Side-chain mutations in a minibinder against the flagellar motor switch protein FliN

Target, FliN from Hyphomicrobiales (possibly one domain of it): MGHGMSFADVEEETVAEVTPNLDVIMNIPVTMQVVLGSTVMPVANLMKLGRGAVVKLDTNISDPVDLIVNGRIVARGEVVVLENEESRFGITLTEIVAPTARQPRAKGA

Starting binder, 85 residues: NNDDEELDREILRFARREARKVVRRMKRKYPGIKASISVDKTEDGWYFEEEVEDEDGNYEYYEDIFERSADLLIMLVLYYLYLSQ

The site on FliN combined a helix carrying Leu22 and Ile25, a hydrophobic patch including Ile28, Val30, Val69 and Val74, the polar Asn70 and Arg72, and a stretch running from Ile96 into a basic tail. The starting binder met it with its first helix, third strand and second helix. All structures and binding outcomes here were predicted, not measured. Each design was made from, and compared with, the best one so far, called the parent.

The first design put serine in place of Tyr59, phenylalanine in place of Tyr62 and alanine in place of Leu78, and computed binding went down. In the parent, Tyr59 lay against target Arg105, Tyr62 hydrogen-bonded to target Arg72, and Leu78 touched target Val69, Val74 and Pro99. The mutations removed a ring, a hydroxyl and most of an aliphatic side chain, but no reliable pose emerged to suggest which loss mattered.

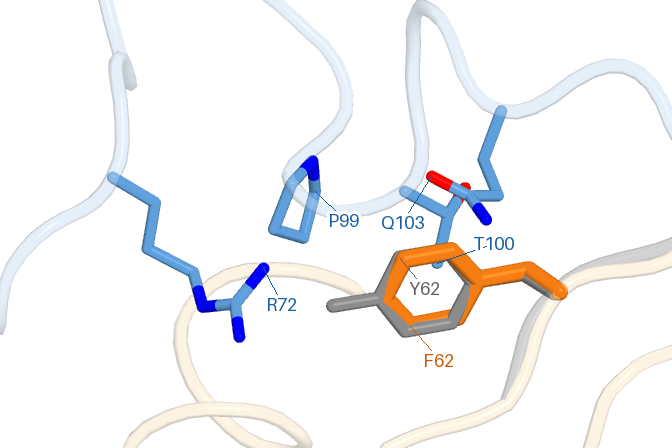
Phenylalanine in place of Tyr62, overlaid on the parent's pose near target Arg72 and Thr100, with the old side chain gray, the new one orange and target residues blue. Throughout, dashed lines are the polar contacts of just the one model drawn; the discussion ignores those that don't recur across predictions.

With tyrosine in place of Leu7, leucine in place of Ile11 and phenylalanine in place of Leu78, the modelled interface was about unchanged, and the parent stayed. Binder position 7 lost a marginal contact with target Pro20, and position 11 traded that proline for target Ile25. Phe78 kept only target Val74, while the binder's Ile74 picked up target Val69. Gains and losses may have cancelled.

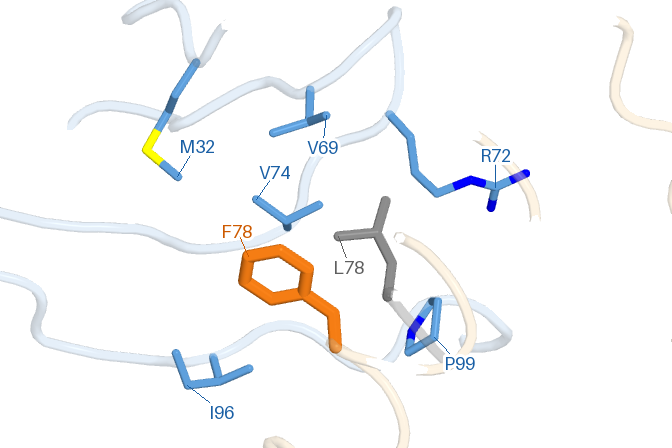
Phenylalanine in place of Leu78, among target Val69, Val74, Ile96 and Pro99.

Aspartate in place of Tyr61, phenylalanine in place of Met75 and leucine in place of Tyr82 sent computed binding sharply down. Tyr61 had rested on target Arg105, Met75 on target Arg72, Pro99 and Thr100, and Tyr82 on target Ile96 through Ala98. The binder could no longer be placed with confidence, and any of the mutations might have been responsible.

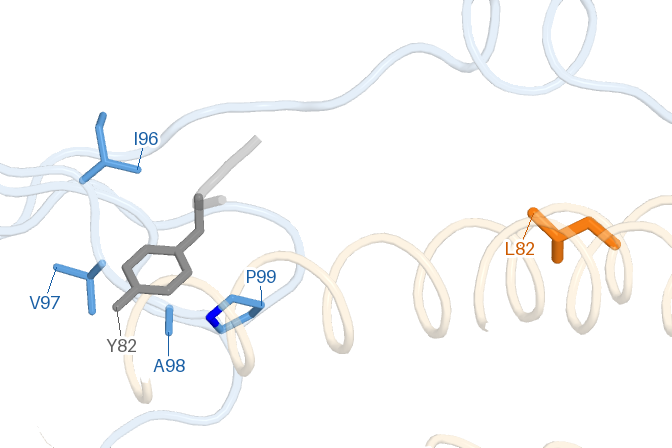
Leucine in place of Tyr82, overlaid on the parent's pose beside target Ile96 through Pro99.

Tyrosine in place of Asp71, on its own, made the modelled interface deteriorate badly. The binder's aspartate had hydrogen-bonded to target Asn70. A small carboxylate is a good partner for an asparagine amide, and a bulky ring probably could not reproduce that geometry, although the new pose was too uncertain to check.

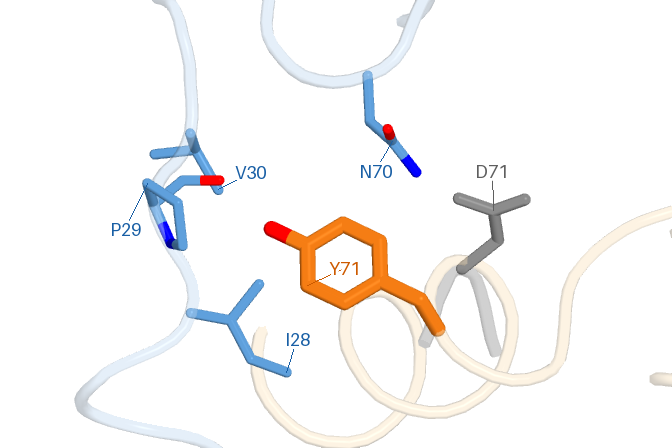
Tyrosine in place of Asp71, overlaid on the parent's pose near target Ile28, Val30 and Asn70.

The next design carried glutamine in place of Glu50, tyrosine in place of Phe66 and leucine in place of Tyr82. Computed binding fell. In the parent, Glu50 only grazed target Thr100, Phe66 leaned on target Arg72, and Tyr82 covered target Ile96 through Ala98. No dependable complex was predicted. Leucine at binder position 82 had now appeared in two losing designs, though never alone.

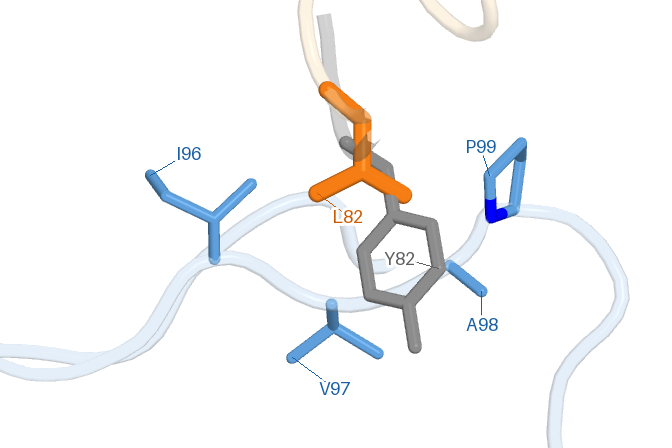
Leucine in place of Tyr82, set on the parent's pose with target Ile96, Val97, Ala98 and Pro99.

Tryptophan in place of Phe66, isoleucine in place of Leu73 and alanine in place of Leu78 brought a large drop in computed binding. Phe66 had touched target Arg72, Leu73 target Ile25, and Leu78 the hydrophobic patch around target Val74. Added bulk at one spot and a hollow at another could both spoil the fit, but without a trustworthy pose that remained a guess.

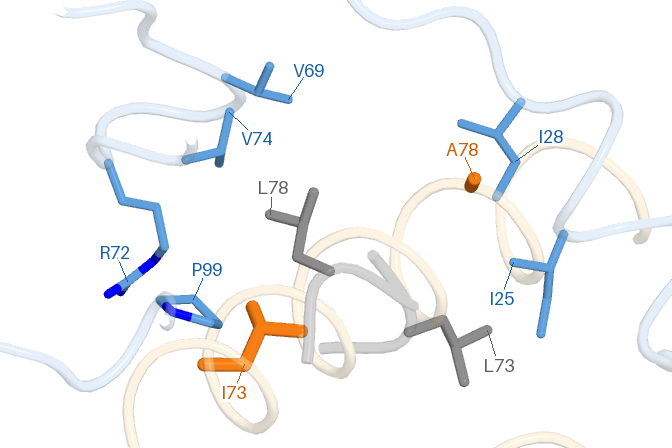
Alanine in place of Leu78 and isoleucine in place of Leu73, overlaid on the parent's pose near target Ile25, Val69 and Val74.

With arginine in place of Glu10, asparagine in place of Asp56 and aspartate in place of Tyr61, the modelled interface deteriorated severely. Of these binder residues, only Tyr61 had held a steady contact, against target Arg105. Aspartate might seem a natural partner for arginine, but it lacks the broad face that a ring offers. That loss was a plausible cause, though the pose was unresolved and the other mutations also changed charge.

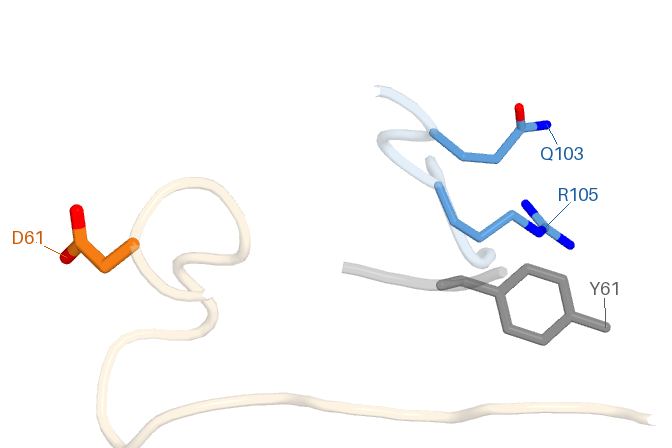
Aspartate in place of Tyr61, overlaid on the parent's pose beside target Gln103 and Arg105.

Valine in place of Ile33, histidine in place of Tyr62 and valine in place of Leu78 lowered computed binding. The binder's Ile33 sat in a loop with no regular target partner. Tyr62 had bonded to target Arg72 and touched target Thr100, and the shorter histidine might have reached neither. Valine also shortened the side chain facing target Val74. The prediction gave no firm pose, and the effects could not be separated.

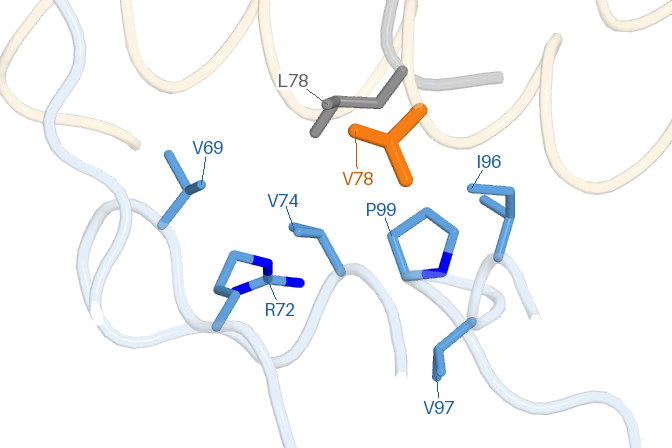
Valine in place of Leu78, with target Val69, Val74 and Pro99.

Isoleucine in place of Ala70 sent computed binding sharply up. On the binder's second helix, alanine had scarcely reached target Ile28, whereas isoleucine packed against it, presumably burying hydrophobic surface that a methyl group left exposed. The first helix also gained contacts, Glu10 hydrogen-bonding to target Asn21 and Ile11 meeting target Ile25, while binder Leu73 let go of that same isoleucine. This design became the parent.

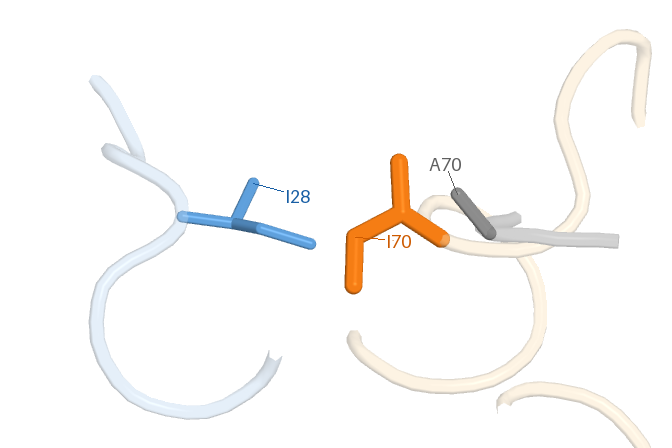
Isoleucine in place of Ala70, next to target Ile28.

Tyrosine in place of Asp71 was then tried on the new parent, and the modelled interface deteriorated greatly. Once more the aspartate that partnered target Asn70 was gone, and no convincing pose remained. Better packing at the neighbouring binder position evidently did not compensate.

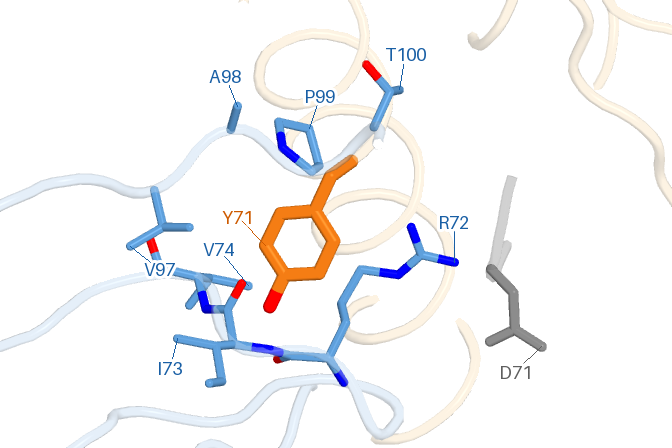
Tyrosine in place of Asp71, overlaid on the parent's pose, with target Arg72 through Val74 and Val97 through Thr100.

With methionine in place of Tyr82 as the only mutation, computed binding dropped steeply. The binder's tyrosine had spread across target Ile96, Val97, Ala98 and Pro99. Methionine is hydrophobic but narrow and flexible, so this stretch seemed to favor a broad, rigid ring. The variant had no reliable pose, but that reading also fitted the earlier leucine designs.

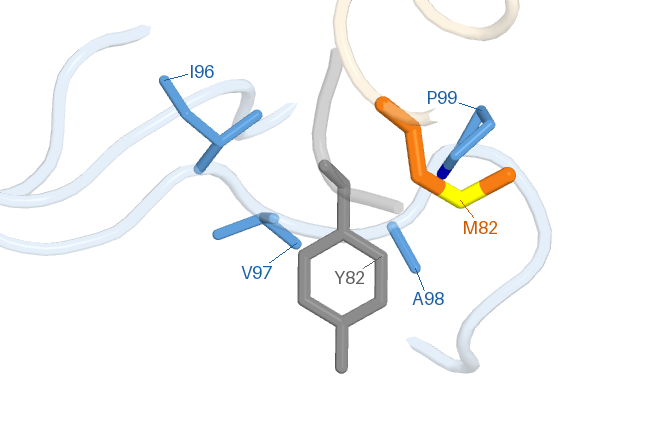
Methionine in place of Tyr82, alongside target Ile96 through Pro99.

Aspartate in place of Glu50 left computed binding about level. In this parent, Glu50 on the binder's second strand hydrogen-bonded to target Thr100 and formed a salt bridge with target Arg102. Aspartate lost the hydrogen bond but kept the salt bridge and the packing against the arginine, suggesting that charge mattered more than length. The mutation was not carried forward.

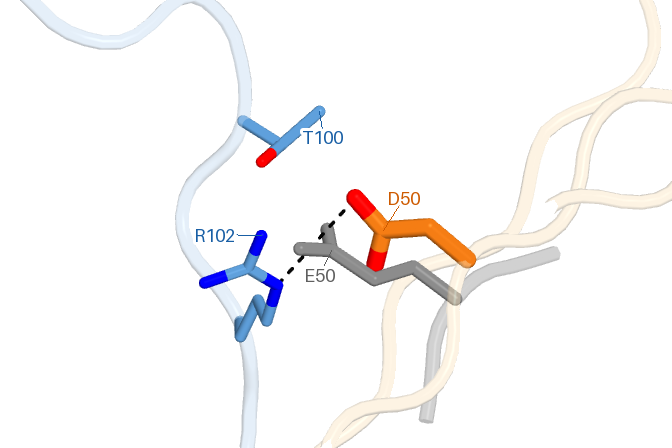
Aspartate in place of Glu50, near target Thr100 and Arg102.

Tryptophan in place of Glu50 made the modelled interface deteriorate sharply. The indole found no lasting partner, so the links from this position to target Thr100 and Arg102 disappeared. The binder also shifted, and its Glu10 and Ile11 lost their hold on target Asn21 and Ile25. Swapping an acid for a large neutral ring apparently disturbed more than its immediate surroundings.

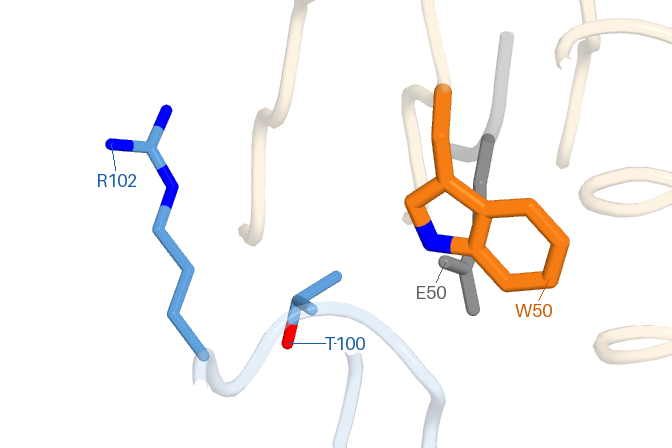
Tryptophan in place of Glu50, with target Thr100 and Arg102.

Isoleucine in place of Glu53 took computed binding down a long way. The binder's glutamate had formed a salt bridge with target Lys107, further along the basic tail. Isoleucine generally suits a strand but cannot pair with a charge. No settled pose was predicted, so the likeliest reading was that this salt bridge helped anchor the tail.

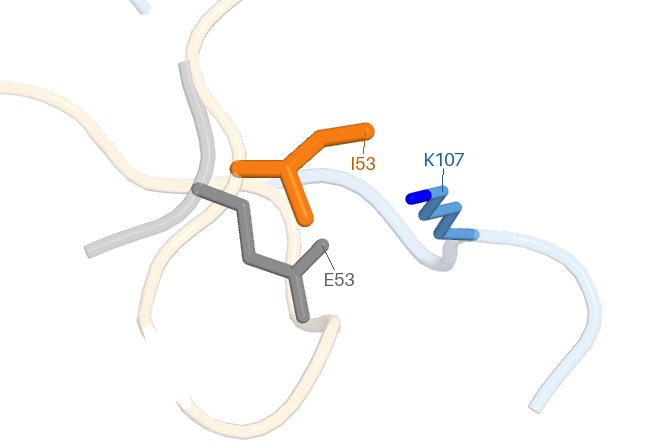
Isoleucine in place of Glu53, overlaid on the parent's pose beside target Lys107.

With glutamate in place of Arg17, glutamate in place of Asp64 and valine in place of Leu78, the modelled interface improved. Binder position 17 had no steady contact before or after, and Glu64 kept the salt bridge to target Arg72. Val78 still touched target Val74 but gave up target Val69, which the binder's Ile74 took over, and binder Glu10 lost its hydrogen bond to target Asn21. A more negative binder may have suited the basic tail, but the contacts did not clearly explain the gain. All three mutations passed into the new parent.

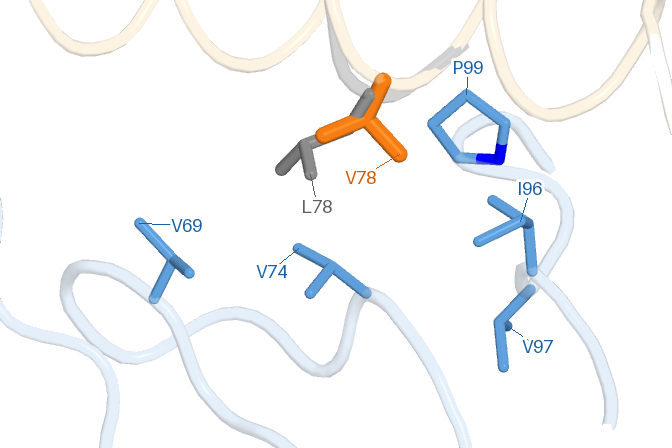
Valine in place of Leu78, among target Val69, Val74, Ile96 and Pro99.

Methionine in place of Ile37, glutamine in place of Glu50 and leucine in place of Val78 came next, and computed binding went down. Binder position 37 stayed out of the interface. Leu78 reached further than valine, touching target Val69, Arg72, Val74 and Pro99, but Gln50 lost target Arg102 and only brushed target Thr100. The pose moved, breaking the salt bridge from binder Glu53 to target Lys107 and the backbone hydrogen bond from binder Tyr59 to target Arg105. The loosened tail probably outweighed the added packing.

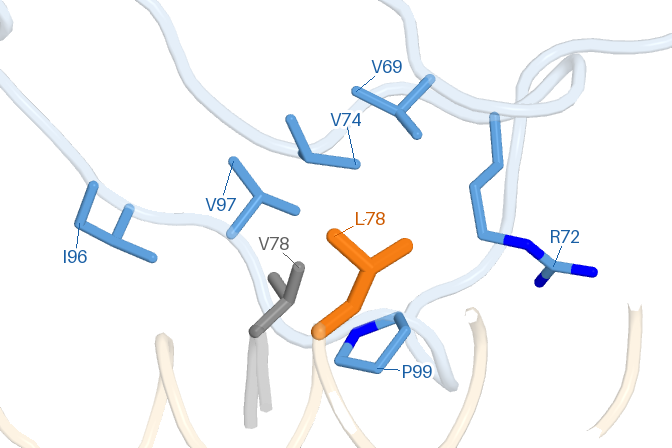
Leucine in place of Val78, with target Val69, Arg72, Val74 and Pro99.

A design with tryptophan in place of Phe66, tyrosine in place of Met75 and isoleucine in place of Tyr82 saw the modelled interface deteriorate drastically. Phe66 had lain on target Arg72, Met75 on target Pro99, and Tyr82 along target Ile96 through Pro99. The new placement was uncertain. Losing Tyr82 had already proved costly alone, though the two enlarged side chains may have contributed.

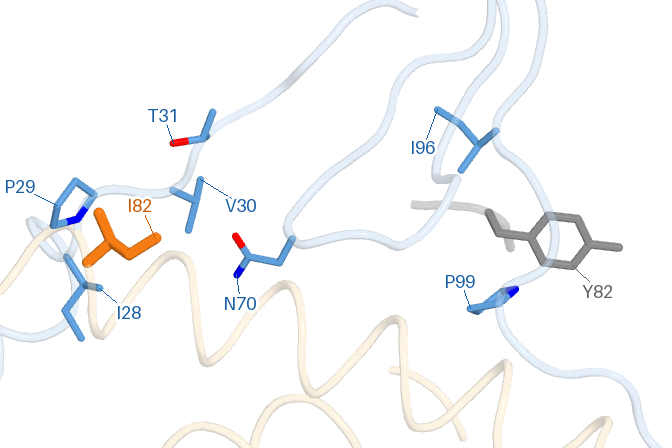
Isoleucine in place of Tyr82, overlaid on the parent's pose, with target Ile28 through Thr31, Asn70, Ile96 and Pro99.

Lysine in place of Glu50 reduced computed binding. Lysine still hydrogen-bonded to target Thr100 but lost target Arg102, as expected of two positive charges. Binder Val52, Glu53 and Tyr59 also lost interactions with target Arg102, Lys107 and Arg105, respectively. Aspartate had kept the salt bridge without the hydrogen bond at little cost, so the pair of results pointed to the salt bridge as the more valuable interaction.

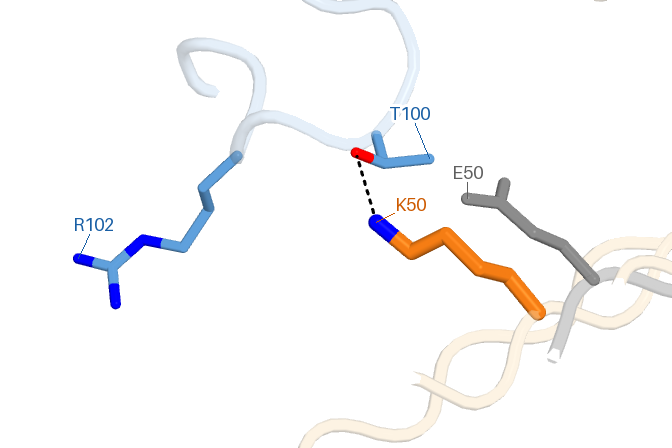
Lysine in place of Glu50, beside target Thr100 and Arg102.

With phenylalanine in place of Ile37, glutamine in place of Phe66 and isoleucine in place of Gln85, computed binding fell heavily. Binder position 37 again had no regular partner. Gln66 hardly reached target Arg72, where the ring had packed, and Ile85 still touched target Ile96 but lost the hydrogen bond to its backbone. Packing between the binder's second strand and target Thr100 and Arg102 also thinned. No single mutation could be assigned the loss.

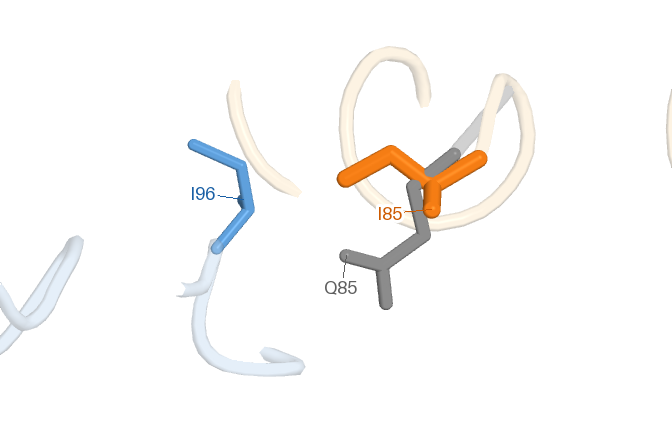
Isoleucine in place of Gln85 beside target Ile96, with the parent overlaid on the new pose.

The best design overall carried isoleucine in place of Ala70, glutamate in place of both Arg17 and Asp64, and valine in place of Leu78. Its computed binding was far above that of the start, and its interface was predicted with confidence.

Its sequence: NNDDEELDREILRFAREEARKVVRRMKRKYPGIKASISVDKTEDGWYFEEEVEDEDGNYEYYEEIFERSIDLLIMLVVYYLYLSQ

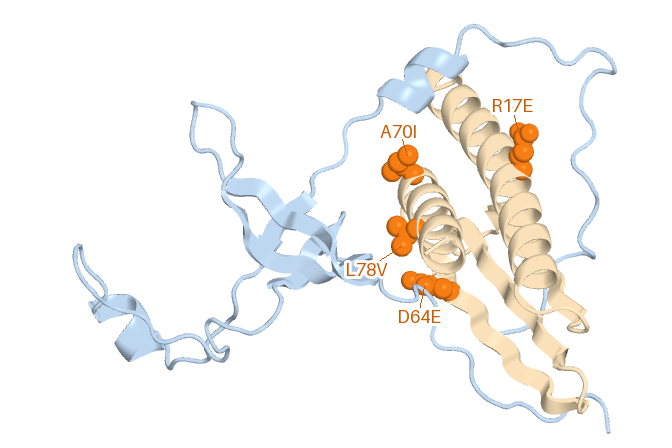
The whole final complex, with the target pale blue, the binder pale orange and side chains that differ from the start as orange spheres.

The predictions favored a binder that covered FliN's hydrophobic surface with its helices. On the second helix, that meant isoleucine at position 70 against target Ile28, Ile74 against target Val30 and Val69, and a tyrosine ring at 82 across target Ile96 through Pro99, with a small polar aspartate at 71 for target Asn70. Position 78 appeared more flexible, since valine, leucine and phenylalanine each occurred in a competitive design. On the first helix, Ile11 and Phe14 covered target Ile25.

Along the binder's strands, the predictions favored acids facing the target's basic residues: glutamate or aspartate at 50 for target Arg102, glutamate at 53 for target Lys107, and an acid at 64 for target Arg72. The binder's aromatics at 59, 61, 62 and 66 looked worth keeping, although they were only changed alongside other residues. The clearest things to avoid were a bulky ring at 71, a non-aromatic replacement for Tyr82, and the loss of negative charge at 50 or 53.